Design review: a nanobody against CsgH

A histidine on a β-strand, a short way along from an aromatic tyrosine and flanked by acidic patches, marked this site on CsgH, a curli-like amyloid fiber formation chaperone from Oxalobacteraceae.

Target sequence: MMAADANLQVWLDTQANMGQTLLVPYVKTVTDRQINFRLDVIQRGSGGTSRISQQGLVKAMAKAPTSLGRVALGVQGNSECSIELELKENGAELGVYHFDCPR

Starting nanobody: QVQLQESGGGLVQAGGSLRLSCAASGTTFRPPLMGWYRQAPGKEREFVATINKLGFTRYADSVKGRFTISRDNAKNTVYLQMNSLKPEDTAVYYCAVIRSGRGVFSGNPDYWGQGTQVTVSS

Modelled complex:
Amino acid sequence: MMAADANLQVWLDTQANMGQTLLVPYVKTVTDRQINFRLDVIQRGSGGTSRISQQGLVKAMAKAPTSLGRVALGVQGNSECSIELELKENGAELGVYHFDCPR
Amino acid sequence: QVQLQESGGGLVQAGGSLRLSCAASGTTFRPPLMGWYRQAPGKEREFVATINKLGFTRYADSVKGRFTISRDNAKNTVYLQMNSLKPEDTAVYYCAVIRSGRGVFSGNPDYWGQGTQVTVSS
Repeated sequence: MMAADANLQVWLDTQANMGQTLLVPYVKTVTDRQINFRLDVIQRGSGGTSRISQQGLVKAMAKAPTSLGRVALGVQGNSECSIELELKENGAELGVYHFDCPR
Repeated sequence: QVQLQESGGGLVQAGGSLRLSCAASGTTFRPPLMGWYRQAPGKEREFVATINKLGFTRYADSVKGRFTISRDNAKNTVYLQMNSLKPEDTAVYYCAVIRSGRGVFSGNPDYWGQGTQVTVSS
């Protein structure tokens, strides 16, 4: 749990899954809200650079965790990656969140 | 423990340029996200720019196109090139390290420098 807004909690859930790492961002809000999200994952390693971008609109019900997309990454040795989550509501910026990649 | 040392501030006329530097130190340290924030007298500290270890950047709308953030990972140093400066850019500029899960705009960076004054005269 890594909250940055008084009315908004944002975190990243990670799990190993069949030779991949599954990344699932979540948000929890105080009130019902509709949130536009953009998830960007850039991975750079010996095999080159890959970028996964995912976006959508979710209805976050008050006090209930709501997932903000889902990205699976292949396991790569000696890779670096960047995970960034941007949240908006009605065109207004709610926040940008940076996450370390799971090891 | 991370220590941050800013430099490069000063007095400049509107339309001028300044380049700020911030060196981060600590044992075997490569911060994932570094950035600049600023605070004008009587105002809240605000986000200016960030850069991650892969070079991905983000800017506040008020500085986009005028300021450029860059980073030398070998030196753990971040730079802010400020062009076309305006009196509204007058502030103390703080270097920061932002750890995983923190909000860039409204979060509390884990480490701040002591700040460097930038004053833009009209």

All structures and outcomes here were computed from models of the interface, not measured. Numbering runs sequentially along each chain, not by an antibody scheme. Edits always refer to the binder, and the parent sequence is the best design so far.

The binder's CDR3 initially formed backbone hydrogen bonds with target Val96 and His98, while CDR2 met target Ile42, Arg44 and the stretch from Glu80 to Glu86.

Trial 1. The edits p.Arg102Lys and p.Gly103Asn changed CDR3 residues that only grazed target Val96 and Tyr97. The predicted grip tightened greatly, and both were carried forward. Lys102 stayed peripheral, but Asn103 hydrogen-bonded to target Tyr97 and the backbone of Leu94 and Val96. Its amide, well suited to an exposed strand edge, probably explained the gain.

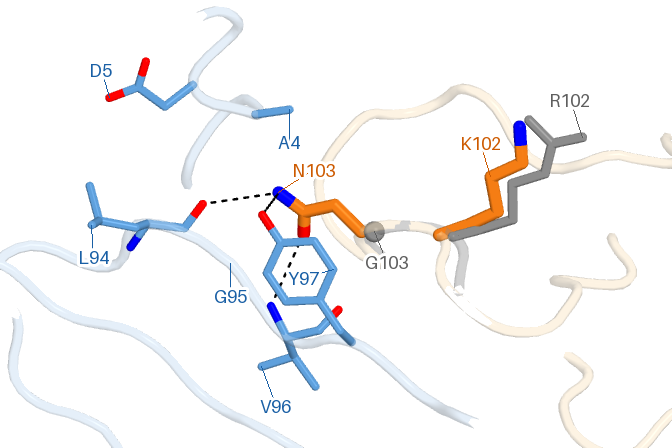
Edits p.Gly103Asn and p.Arg102Lys near target Leu94 to Tyr97, with old side chains gray, new ones orange and target residues blue. Here and below, any dashes link polar atoms that lie close in one sampled model; a bond that most other predictions lack is treated as absent in the text.

Trial 2. Here p.Pro32Gly altered a CDR1 residue skimming target His98, and p.Arg58Tyr removed a CDR2 arginine salt-bridged to target Glu84 and Glu86. In prediction the variant matched the parent sequence, which was retained. Tyr58 hydrogen-bonded to target Glu86 and Glu93, and binder Asn52 to Glu84, perhaps offsetting the lost charge pairs.

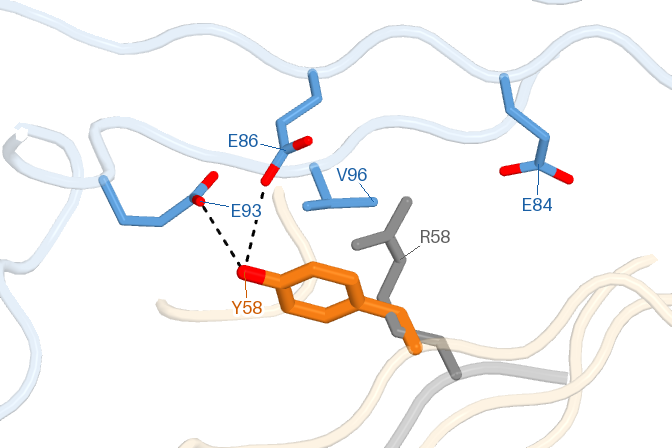
Edit p.Arg58Tyr with target Glu84, Glu86, Glu93 and Val96.

Trial 3. The pair p.Phe56Tyr and p.Gly101Phe changed a CDR2 ring resting on target Ile42 and a CDR3 glycine backbone-bonded to target His98. Together they conferred greatly diminished predicted binding. Both contacts survived and Phe101 also reached target Phe99, so contacts did not explain the loss; loop strain was one possibility.

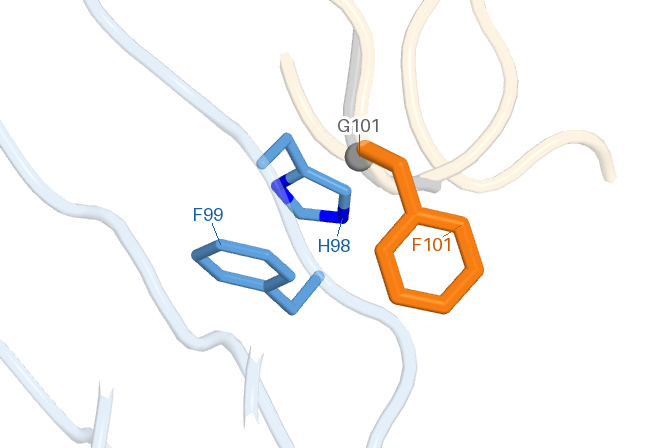
Edit p.Gly101Phe with target His98 and Phe99.

Trial 4. Next came p.Asn52Leu and p.Ser100Gly, at residues hydrogen-bonded to target Ser82 and the target Asp100 backbone, respectively. The modelled binder fell far below the parent sequence. Leu52 leaned on target His98 and Gly100 made only glancing contact. Losing both polar anchors was the likely cost.

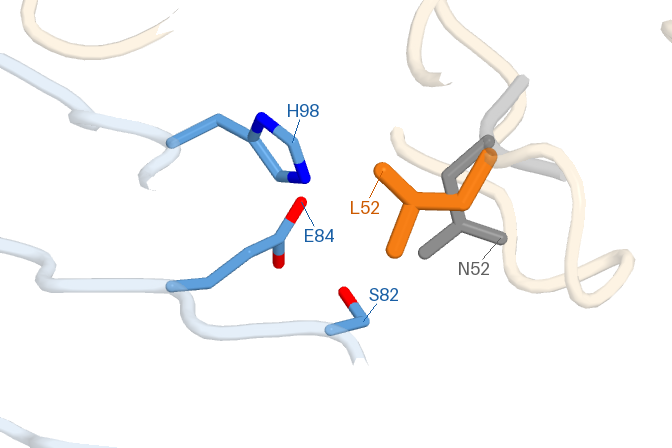
Edit p.Asn52Leu with target Ser82, Glu84 and His98.

Trial 5. With p.Lys102Tyr and p.Asn103Gly, a peripheral lysine and the asparagine bonded to the target strand were replaced. The variant was predicted to bind much less strongly. Neither new residue made firm contact, consistent with the amide having mattered.

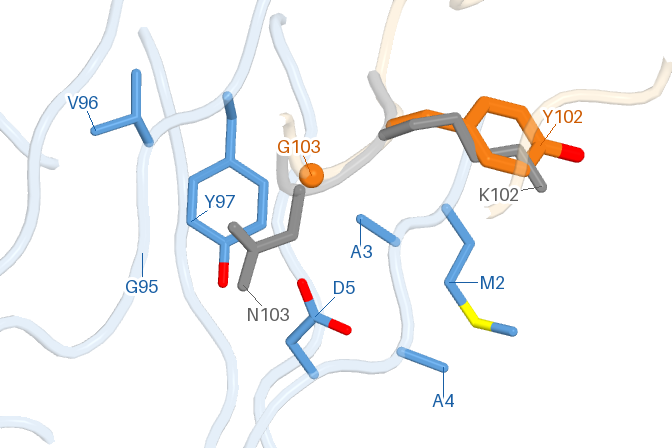
Edits p.Asn103Gly and p.Lys102Tyr near target Met2 to Asp5 and Gly95 to Tyr97.

Trial 6. The edits were p.Arg30Lys and p.Pro32Gly in CDR1 and p.Ile98Thr in CDR3; only the proline had touched the target, lightly, at His98 and Asp100. The predicted grip loosened. Thr98 now brushed target His98, but little else changed, leaving the decline unexplained.

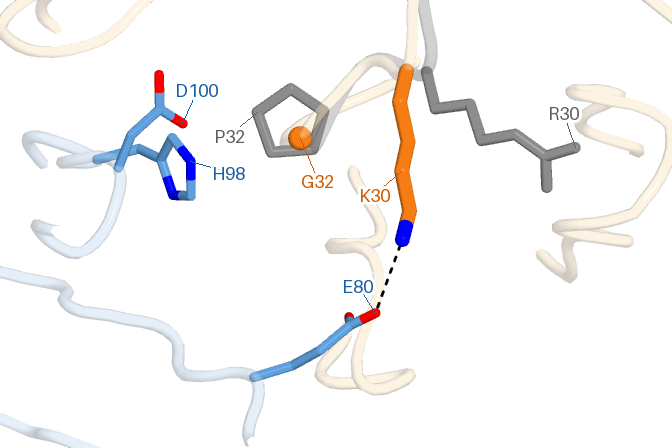
Edits p.Pro32Gly and p.Arg30Lys with target Glu80, His98 and Asp100.

Trial 7. The set p.Asn103Phe, p.Val104Trp and p.Phe105Leu rebuilt the CDR3 segment lying along target Glu93 to Tyr97. Its computed standing was far below the parent sequence. Phe103 took over the backbone bond to target Val96 from position 104, and Trp104 moved against target Ala3, Leu94 and Gly95. Added bulk seemed to displace the loop while sacrificing the amide's bonds.

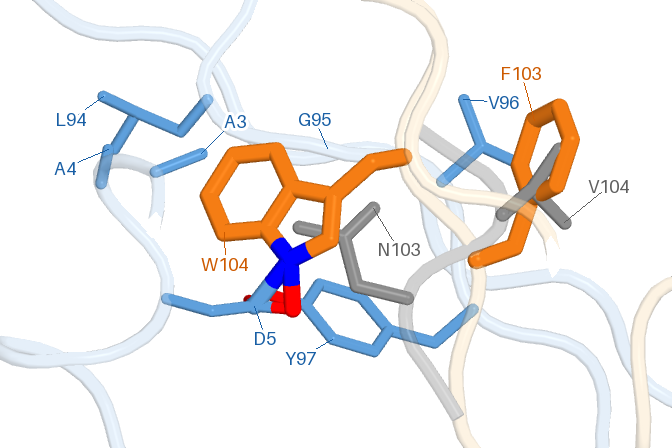
Edits p.Asn103Phe and p.Val104Trp near target Ala3 and Leu94 to Tyr97.

Trial 8. Here p.Lys53Asn replaced a CDR2 lysine lying against target Glu80, and p.Gly101Ile the glycine paired with target His98. They conferred sharply diminished predicted binding. No reliable bound arrangement emerged, though a second loss involving position 101 suggested little room there.

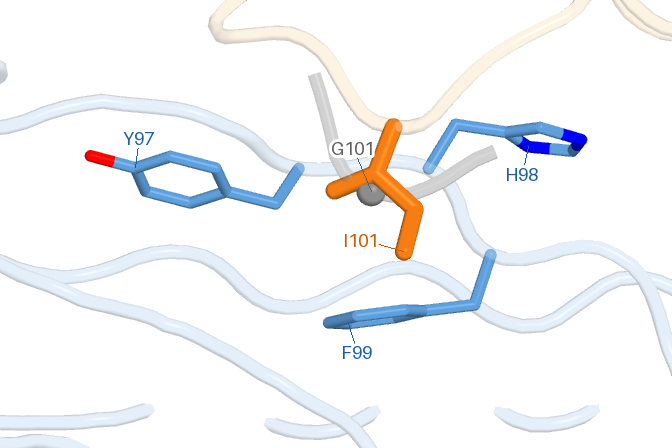
Edit p.Gly101Ile with target Tyr97, His98 and Phe99.

Trial 9. The edits p.Arg99Trp and p.Asn103Thr changed a CDR3 arginine grazing target His98 and the strand-binding asparagine. The binder was predicted to underperform the parent sequence badly. Its placement was too uncertain to read contacts; threonine may have been too short to replace the amide.

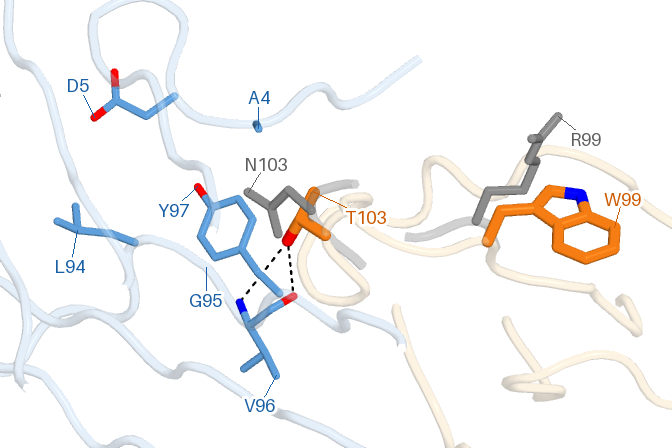
Edits p.Asn103Thr and p.Arg99Trp, shown with target Leu94 to Tyr97.

Trial 10. With p.Ser100His and p.Asn103Asp, the serine against target Phe99 and Asp100 grew and the strand-binding amide became an acid. Modelled binding was much weaker, and the complex could not be placed with confidence. Aspartate cannot donate side-chain hydrogen bonds to backbone carbonyls, though histidine's bulk could equally have been responsible.

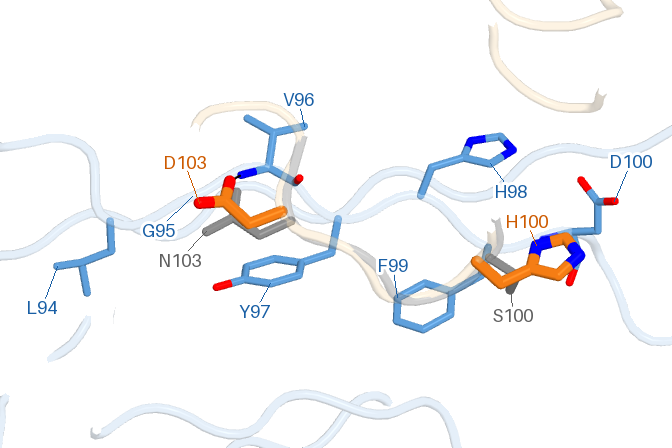
Edits p.Asn103Asp and p.Ser100His with target Leu94 to Asp100.

Trial 11. The edits p.Lys53Leu, p.Leu54Val and p.Arg99Trp replaced residues touching, respectively, target Glu80, the patch of Arg44 and Glu80 to Ser82, and His98. The predicted grip loosened greatly. Leu53 bonded to target Arg44 through backbone, and Val54 met Ile42, but both left Glu80. Abandoning that acid plausibly hurt, although Trp99 had now featured in two losses.

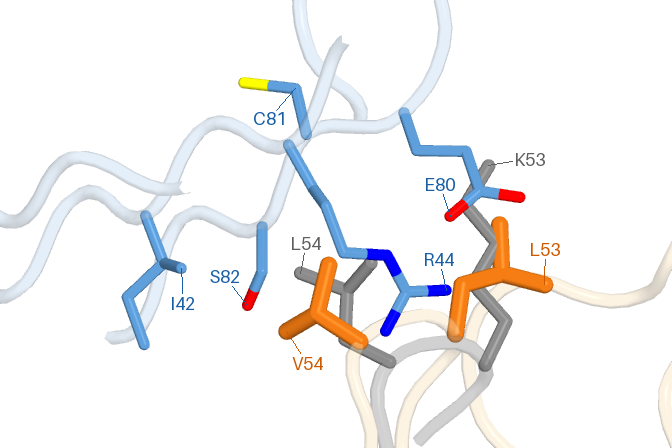
Edits p.Leu54Val and p.Lys53Leu with target Ile42, Arg44 and Glu80 to Ser82.

Trial 12. Here p.Pro32Gly, at the proline skimming target His98 and Asp100, accompanied p.Lys53Arg, at the lysine against target Glu80. The variant outperformed the parent sequence in prediction, and both edits were carried forward. Arg53 formed a salt bridge with target Glu80, and binder Arg99 one with target Asp100, while binder Arg58 lost Glu86. Arginine's broad charged head probably suited Glu80, though Gly32 may have helped.

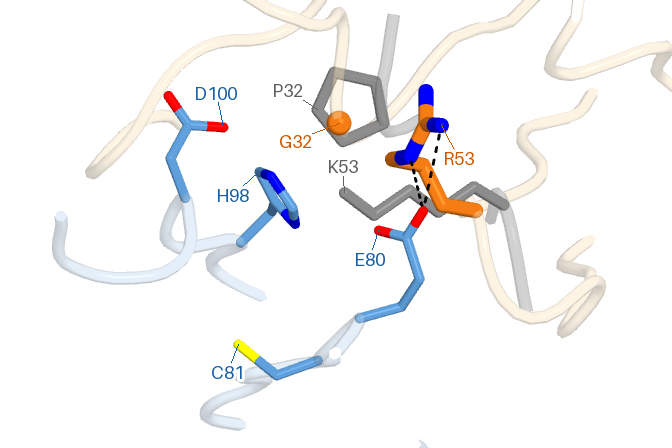
Edits p.Lys53Arg and p.Pro32Gly with target Glu80, His98 and Asp100.

Trial 13. The set p.Arg53Ser, p.Arg58Ser and p.Asn103Leu replaced the salt-bridge partners of target Glu80 and Glu84 and the strand-binding amide. It conferred greatly diminished predicted binding. Ser53 hydrogen-bonded to target Glu80, Ser58 lost contact, and Leu103 offered only packing. Binder Arg99 also lost its bridge, so depleted polar pairing was the likely cause.

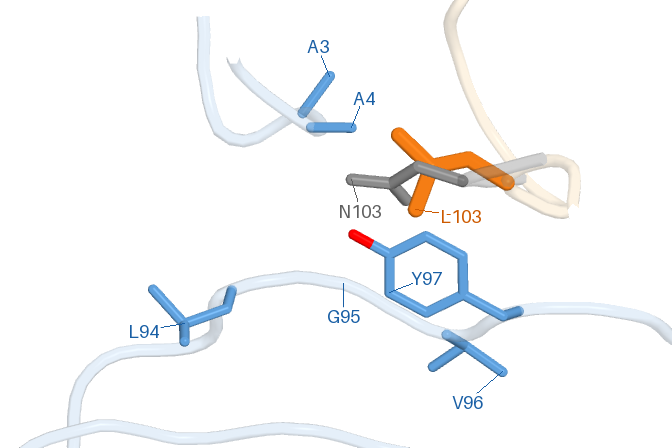
Edit p.Asn103Leu near target Ala4, Gly95 and Tyr97.

Trial 14. The pair p.Arg58Tyr and p.Ile98Thr changed the arginine bridging target Glu84 and an isoleucine grazing target His98 and Asp100. The modelled binder fell far short of the parent sequence. Tyr58 only rested on target Val96, Thr98 made no lasting contact, and binder Arg99 lost target Asp100. Binder Asn52 reached target Glu84, but apparently could not replace a positive charge.

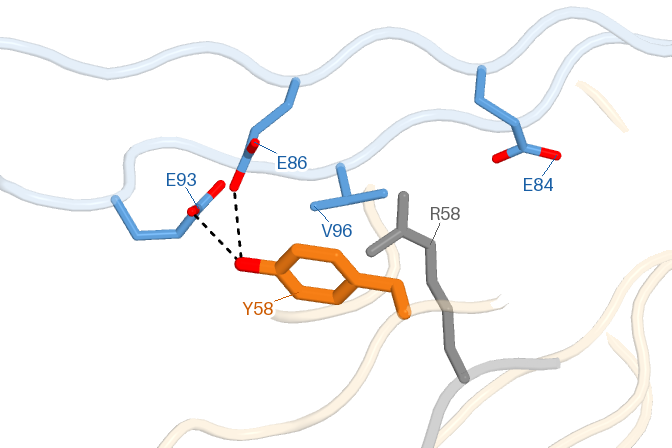
Edit p.Arg58Tyr with target Glu84, Glu86, Glu93 and Val96.

Trial 15. The same p.Arg58Tyr and p.Ile98Thr were joined by p.Phe56Lys, at the ring resting on target Ile42. The variant was predicted to bind more strongly than the parent sequence, and all three were carried forward. Lys56 salt-bridged target Glu84, and Tyr58 hydrogen-bonded to it. Binder Lys102 gained a backbone bond to target His98, while Asn103 lost its bonds to the target backbone. Only Lys56 distinguished this variant from trial 14, so it made the difference, probably by restoring charge beside Glu84.

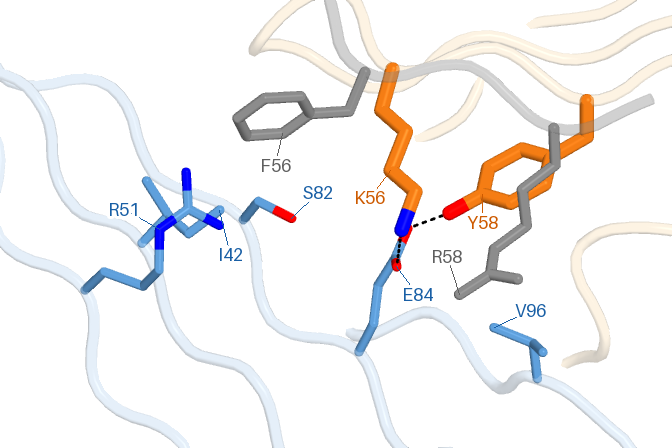
Edits p.Arg58Tyr and p.Phe56Lys with target Ile42, Ser82, Glu84 and Val96.

Trial 16. The edits p.Gly101Val and p.Val104Arg changed residues backbone-bonded to target His98 and Val96, respectively. The predicted grip loosened greatly, and no dependable pose remained. Larger side chains may have disrupted the strand pairing.

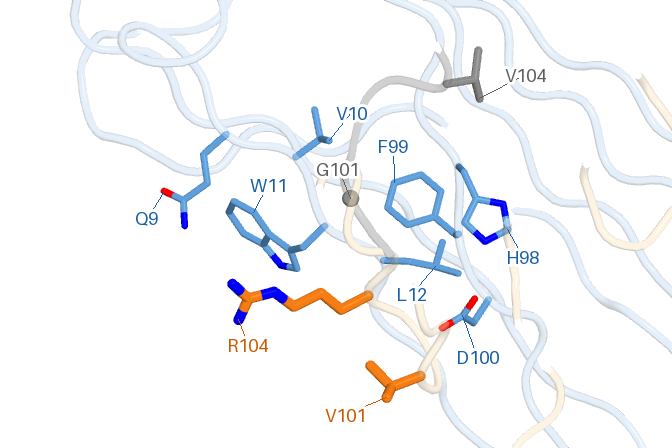
Edits p.Val104Arg and p.Gly101Val, laid onto the earlier design's pose, near target Val10, Trp11 and His98.

The best design overall came from trial 15 and was predicted to bind far better than the start. It carried p.Pro32Gly, p.Lys53Arg, p.Phe56Lys, p.Arg58Tyr, p.Ile98Thr, p.Arg102Lys and p.Gly103Asn.

Final sequence: QVQLQESGGGLVQAGGSLRLSCAASGTTFRPGLMGWYRQAPGKEREFVATINRLGKTYYADSVKGRFTISRDNAKNTVYLQMNSLKPEDTAVYYCAVTRSGKNVFSGNPDYWGQGTQVTVSS

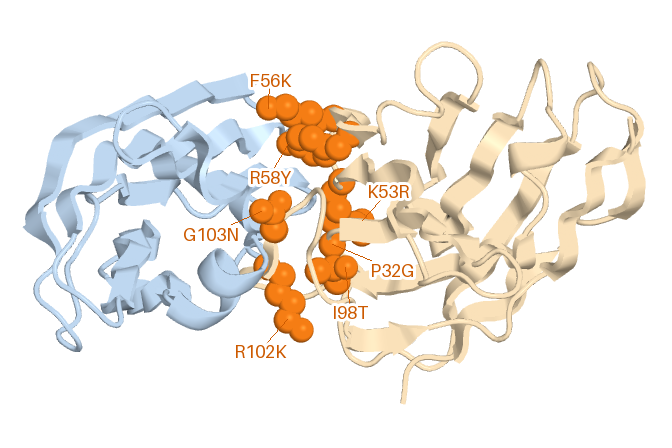
The final complex, target pale blue and binder pale orange, with side chains differing from the start as orange spheres.

The predictions favored a CDR3 backbone paired with target Val96 and His98, with small polar Ser100, Gly101 and compact Val104 on the binder. They also favored Asn103, although its early hydrogen bonds did not persist. In CDR2, they favored Leu54 against target Ile42, Arg44 and Glu80 to Ser82, with Asn52 bonding to Ser82. The target's acids were best met by positive charges: binder Arg53 and Arg30 at Glu80, Lys56 or Arg58 at Glu84, and Arg99 at Asp100. They disfavored side chains at binder position 101, added bulk along the paired strand, and leaving those acids without charged partners. Because every trial combined edits, most single-residue preferences remained inferences.